The target is a thioredoxin-like fold domain-containing protein from a Chloroflexota bacterium.

Target sequence: MIQIKILSYKSPQRYAVRRTLTAAQNELQKTCPAMAVEVSEVKQLSEMLTYTPVVILPSLVINEKLVCIGRFPRKDEVITWLQEAMTRQD

Starting minibinder: SNSEIKNPKARRRVIRVLRRLIRVAKKNPKDIKKVKRAASKHLKRLIRKLRKKFPKLAHTLSLQLNTINDFDTVKDIKTLLQAALKAVQ

Predicted structure:
Amino acid sequence: MIQIKILSYKSPQRYAVRRTLTAAQNELQKTCPAMAVEVSEVKQLSEMLTYTPVVILPSLVINEKLVCIGRFPRKDEVITWLQEAMTRQD
Amino acid sequence: SNSEIKNPKARRRVIRVLRRLIRVAKKNPKDIKKVKRAASKHLKRLIRKLRKKFPKLAHTLSLQLNTINDFDTVKDIKTLLQAALKAVQ
């Protein structure tokens, strides 16, 4: 199970990131049907600080690794990060 | 991640601005507009000073200013700044 956490205070940022995550998951599901992903949102600064002492939003955490800082991820980046996460779980 | 903060002059400038903004937040706990205005003023000036020699640090500071502007309480802005100061020291 790949754990994705969206660090964002504002709702429009979360929706934009979720849309990109969904597009990447849909594309990878075609070739990796066993891929299992759980997406959650971190809305509280106290929890964001458990991932990084310098909070810059929006940010994305995949399996406890801060992969994207202070910007919206691209679909191709998410695909790459998910592929890397699946490889490490094997 | 950003090795430019290790330069002593750049580091001192960042610390000075963070400390100033924390003071503004402590003195104005109910006035988020004043805190955000001070953050914009001091961080934009710092970003301009750092951009030529320290472009990655200047970019990171611009993203941090955007993040400060996302928060709705002075308490959260102050906590964010205090954590950043601790990390830079």

All structures and changes in binding here are computational predictions, not measurements.

The first mutant makes the replacements L63T and L80N in the binder, and the modelled interaction gets much weaker. In the starting design, L63 on helix 3 rests against target I56, while L80 on helix 4 grazes target L45 and V55. The mutant has no reliable placement. Polar side chains may suit these greasy surroundings poorly, though the two effects cannot be separated.

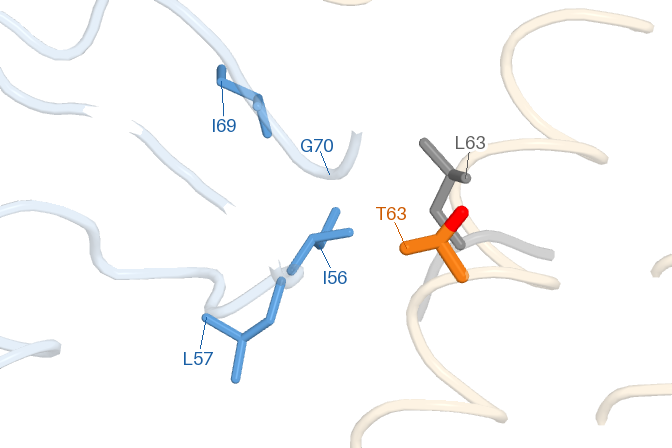
L63T near target I56, L57, I69 and G70, with the old side chain gray, the new one orange and target residues blue. In every panel, a dashed line is a polar contact in that particular model; the text counts only contacts that most of the models share.

A83S and A84L, both on helix 4, give a predicted gain. The alanines only brush the target around P53. Now S83 hydrogen-bonds to the backbone of target P53, L84 lies against target V54, and binder Q64 gains a hydrogen bond to the backbone of target V55. A small hydroxyl and a longer hydrocarbon plausibly serve a loop that offers both backbone and nonpolar surface. This mutant becomes the current lead.

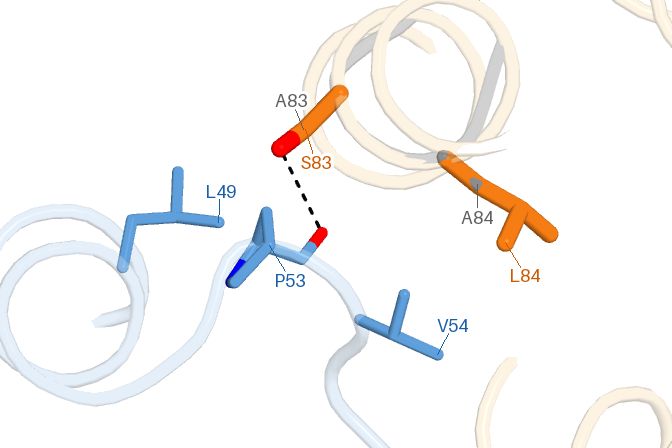
A83S and A84L beside target L49, P53 and V54.

Adding A10V, I32V and T60F is strongly disfavored by the calculation. Binder positions 10 and 32 make no steady target contact before or after. On helix 3, T60 skims target I56, whereas F60 presses on target I56 and G70. The binder shifts, and its L63 and T67 both leave target I56. The ring's new contacts may come at the expense of existing ones, but the distant replacements could also matter.

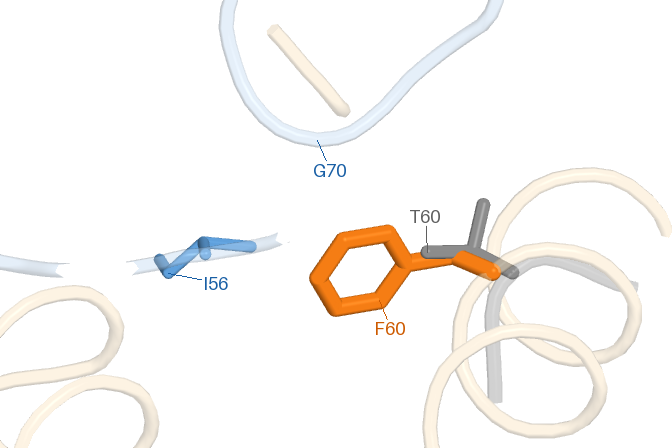
T60F with target I56 and G70, the old binder laid onto the new pose.

With F71S, D76M and S83K, the binder is far less likely to bind, by the model. In the current lead, loop residue F71 covers target Y9, L45 and L57, D76 on helix 4 hydrogen-bonds to target Y9, and S83 to the backbone of target P53. All are replaced at once, and no dependable arrangement emerges to show which matters most.

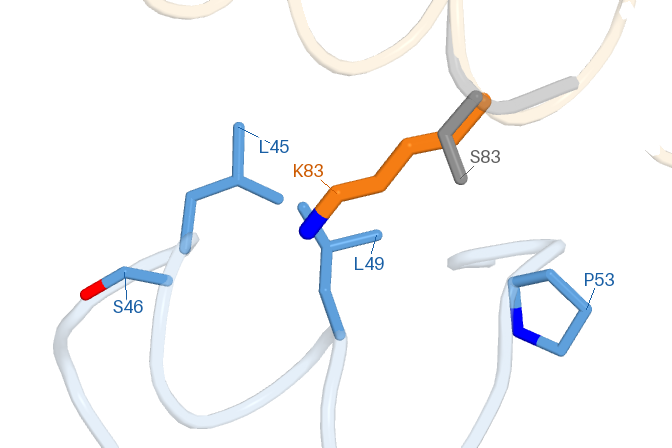
S83K near target L45, S46, L49 and P53, the mutant laid onto the earlier pose.

The next mutant carries Q64F, I68V and F71A, and the modelled interaction gets stronger. On helix 3, F64 trades the glutamine's backbone hydrogen bond for nonpolar contact with target I56, and position 68 stays off the interface. A71 keeps only target Y9 from the old ring's partners. Meanwhile binder T67 reaches target V55, and binder D70 engages target K10 and Q13, although binder D72 loses its salt bridge to target K10. Removing bulk at 71 while adding it at 64 may seat helix 3 better. All three replacements pass into the current lead.

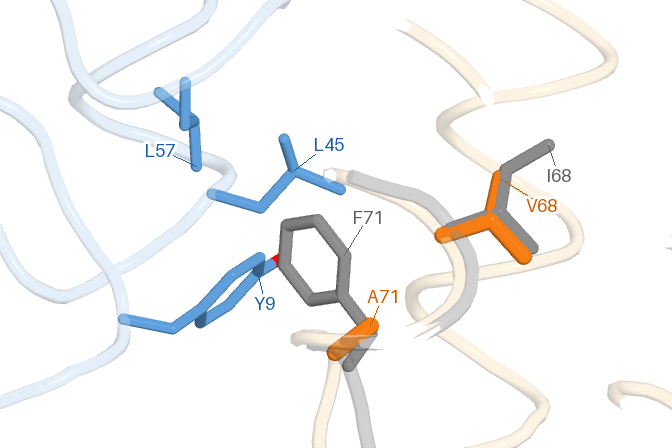
F71A and I68V with target Y9, L45 and L57.

T79F, S83L and A87M bring a large predicted loss. Along helix 4, T79 touches target L45, S83 bonds to the backbone of target P53, and A87 just reaches target V54. The model cannot place the mutant with confidence. Three larger side chains may overcrowd this face, however well their greasiness matches it.

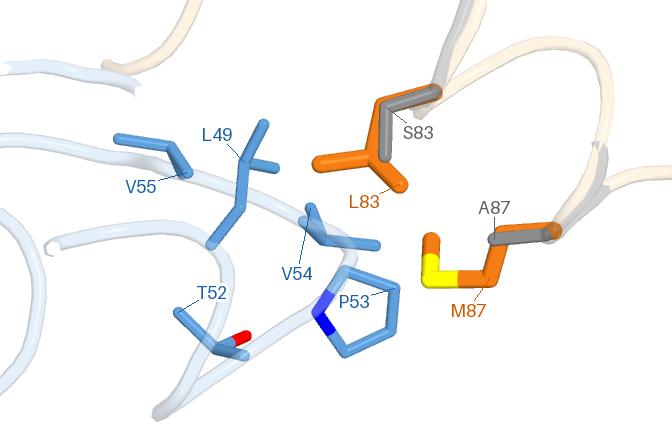
A87M and S83L near target L49, T52, P53, V54 and V55, the mutant laid onto the earlier pose.

The calculation heavily disfavors L63M, T67W and A71E. Binder T67 normally nestles among target V55, I56 and L57 and hydrogen-bonds to the L57 backbone, flanked by L63 on target I56 and G70 and by A71 on target Y9. The mutant's position is uncertain. Tryptophan probably cannot fit the threonine's niche, though its effect is not isolated.

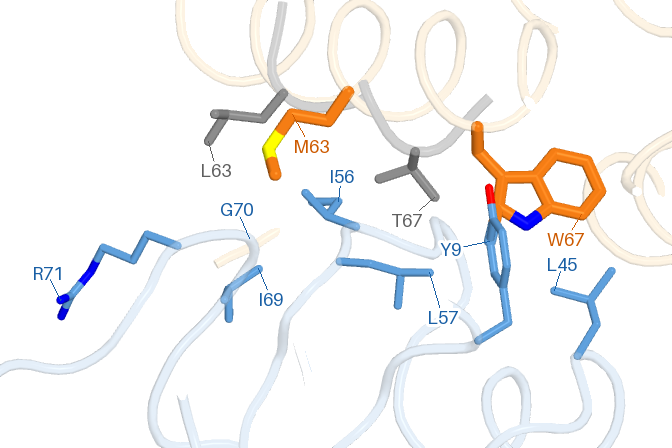
T67W and L63M with target Y9, L45, I56, L57, I69, G70 and R71.

D70S together with D76Q makes the modelled interaction much weaker. At the end of helix 3, D70 contacts target Y9 and K10 and hydrogen-bonds to target Q13, while S70 retains only K10. Q76 still touches target Y9 but loses the hydrogen bond to it, along with contact to target L45. Binder F64 also leaves target I56. The aspartates' short reach and negative charge may suit this polar, lysine-bearing patch, and a restored salt bridge from binder D72 does not compensate.

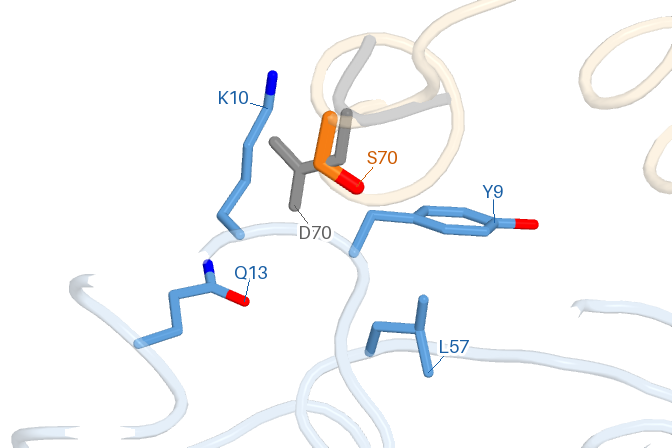
D70S beside target Y9, K10, Q13 and L57.

For I47M, F64L and A71M, the result is a large predicted loss. Position 47, on helix 2, has no lasting target contact. L64 only grazes target I56, where the phenylalanine sat firmly. M71 adds contact with target L45, but binder T67 loses target V55, and binder D76 loses its hydrogen bond to target Y9. A longer residue at 71 may prop its neighbors away.

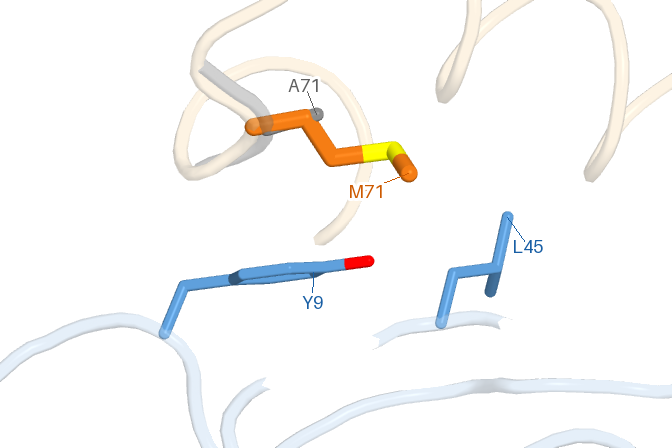
A71M with target Y9 and L45.

T60F and T73S leave predicted binding about level, so the current lead stays. F60 goes beyond the threonine's light touch to lie on target V54 and I56, binder S83 loses its hydrogen bond, and loop position 73 remains clear of the target. F60 is therefore tolerable here, and its earlier showing may reflect the accompanying replacements or the different parent design.

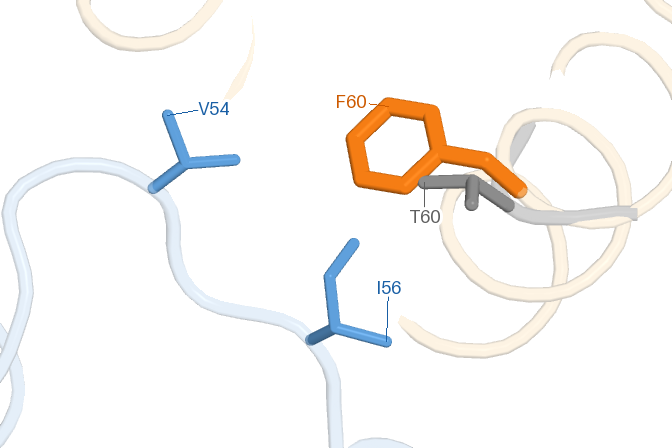
T60F against target V54 and I56.

A mutant with L63P, A71M and T79Q is much less likely to bind, by the model. P63 keeps target I56 but loses target G70. M71 again reaches target L45, and Q79 extends to target L49, yet binder T67 lets go of target V55 and I56. Proline lacks the backbone NH a helix needs, so it may distort helix 3.

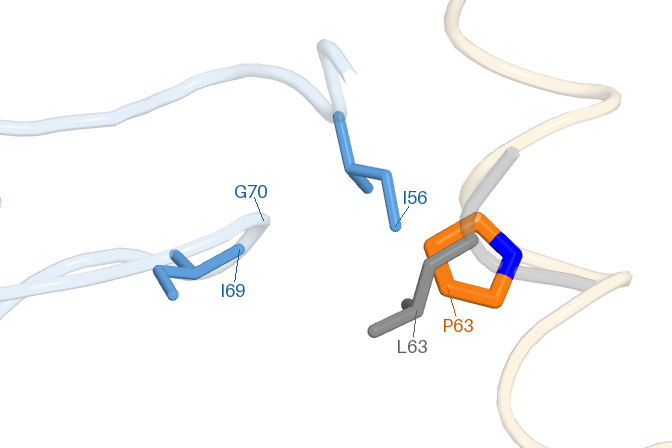
P63 from L63P near target I56, I69 and G70.

F64M, D70Q and L80F are sharply disfavored by the calculation. They remove the ring on target I56, the aspartate beside target K10 and Q13, and a leucine that now fits against target L45 and V55. With no trustworthy placement, the cause remains open.

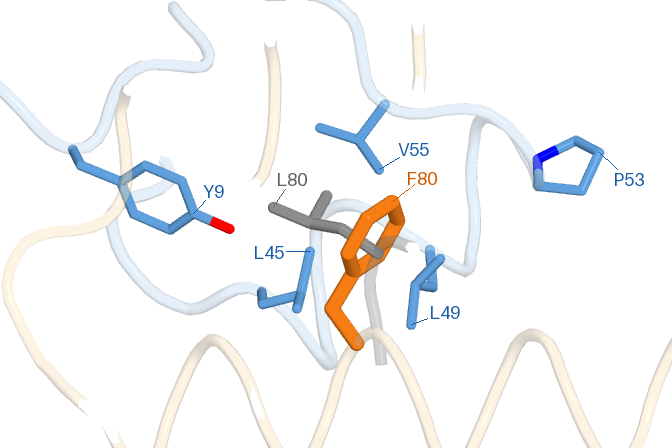
L80F among target Y9, L45, L49, P53 and V55.

With D72Q and L80M, the modelled interaction is essentially unchanged, and neither is kept. Loop position 72 has only glancing contact in either form. M80 holds target L45 and exchanges target V55 for Y9, suggesting that a flexible hydrocarbon-like chain can stand in for leucine. Binder D70 loses its hydrogen bond to target Q13, so that bond alone seems dispensable.

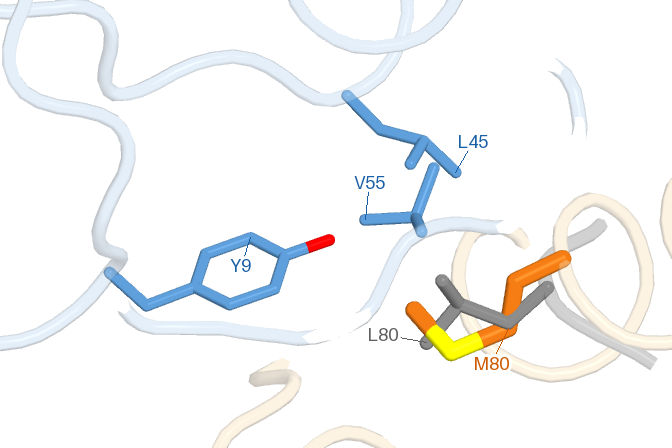
L80M with target Y9, L45 and V55.

D70F, L80K and S83M produce a predicted loss. The binder docks differently: F70 leaves the patch around target K10 for target R71, R74 and E77, K80 abandons target L45 and V55 to hydrogen-bond with the backbone of target G70, and M83 moves to target I56. Swapping polar and nonpolar character at these positions probably spoils the match to the original site.

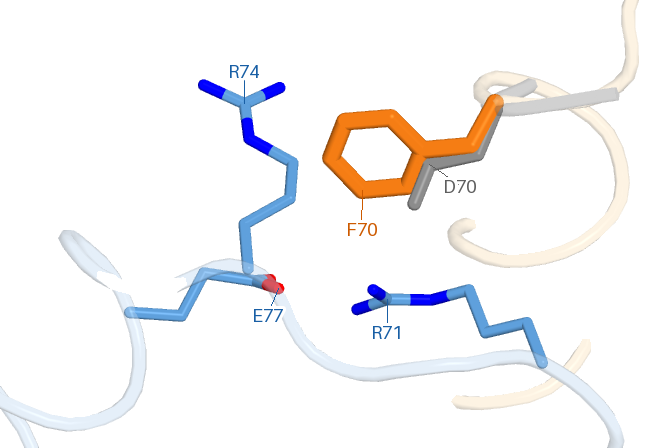
D70F with target R71, R74 and E77, the old binder laid onto the new pose.

The modelled interaction gets far weaker with L63D, D70I and D76G. A charge replaces the leucine on target I56, and the side chains that hydrogen-bond to target Q13 and Y9 are gone. No convincing complex results. Glycine may also loosen helix 4.

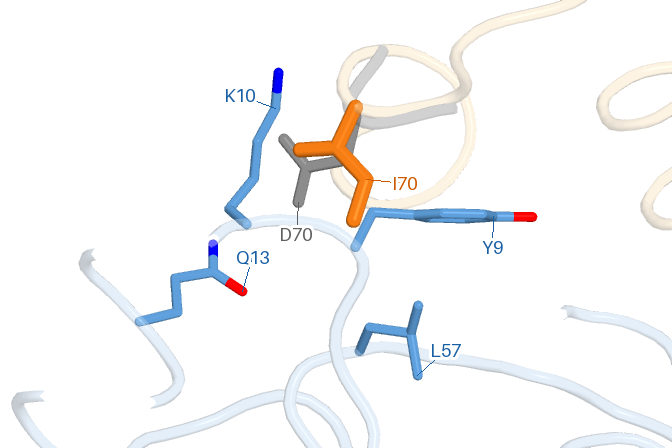
D70I near target Y9, K10, Q13 and L57, the mutant laid onto the earlier pose.

F64L paired with L80K gives a large predicted loss. The binder again sits differently, with L64 only skimming target I56 and I69, and K80 bonded to the backbone of target G70. Both mutants containing K80 relocate, which suggests that its charge is unwelcome between target L45 and V55.

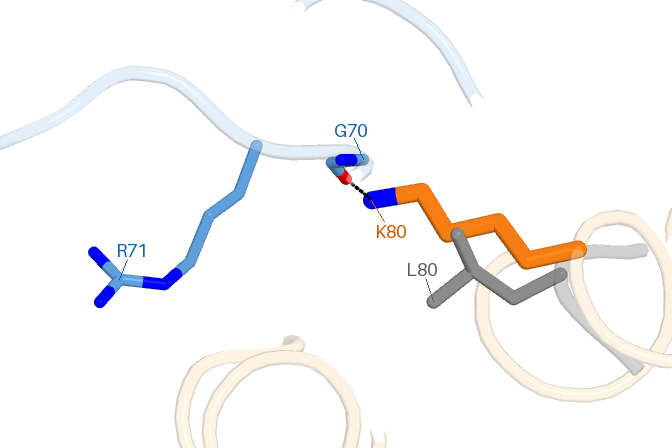
L80K with target G70 and R71, the old binder laid onto the new pose.

The calculation is indifferent to L63K and T79I, and the current lead is retained. K63 keeps target G70 but gives up target I56, I79 touches target L45 as the threonine did, and binder S83 loses its hydrogen bond. Lysine's long stem may offer some contact while its charge stays in water.

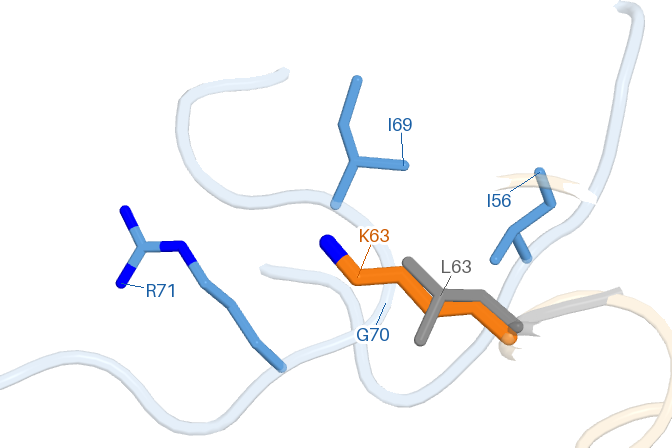
L63K near target I56, I69, G70 and R71.

L63M and D76N make the binder far less likely to bind, by the model. M63 preserves the leucine's contacts with target I56 and G70. N76 stays on target L45 but loses target Y9 and its hydrogen bond, while binder T67, A71 and S83 lose target V55, Y9 and P53, respectively. Since asparagine is close to aspartate in shape, the carboxylate may be what matters, although M63 could contribute.

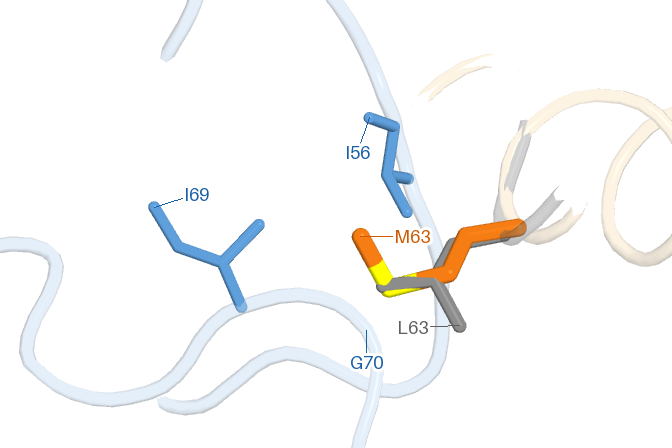
L63M beside target I56, I69 and G70.

The best design overall carries Q64F, I68V, F71A, A83S and A84L. It has a confidently modelled interface and a large predicted gain over the start.

Final minibinder: SNSEIKNPKARRRVIRVLRRLIRVAKKNPKDIKKVKRAASKHLKRLIRKLRKKFPKLAHTLSLFLNTVNDADTVKDIKTLLQSLLKAVQ

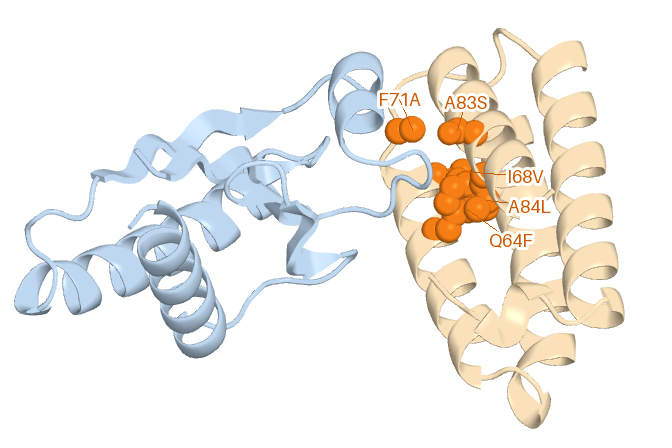
The final complex, with the target pale blue, the binder pale orange and side chains that differ from the start as orange spheres.

The predictions favor a binder that covers the target's greasy P53 to L57 loop and L45 with well-sized side chains: phenylalanine at 64, a compact threonine at 67 that also bonds to the target backbone, leucine or methionine at 80, and leucine at 84. They favor small residues at binder positions 71 and 83, although the S83 hydrogen bond can be lost without evident cost. Facing target Y9, K10 and Q13, they favor aspartates at binder positions 70 and 76, since every mutant replacing either gives a predicted loss.

Binder positions 60, 63, 72 and 79 accept some substitutions. The calculations argue against bulk at 67 and 83, a charge at 80, and proline within helix 3, and against extra contacts that displace existing ones. Because every mutant combines replacements, these preferences are inferences from patterns across them.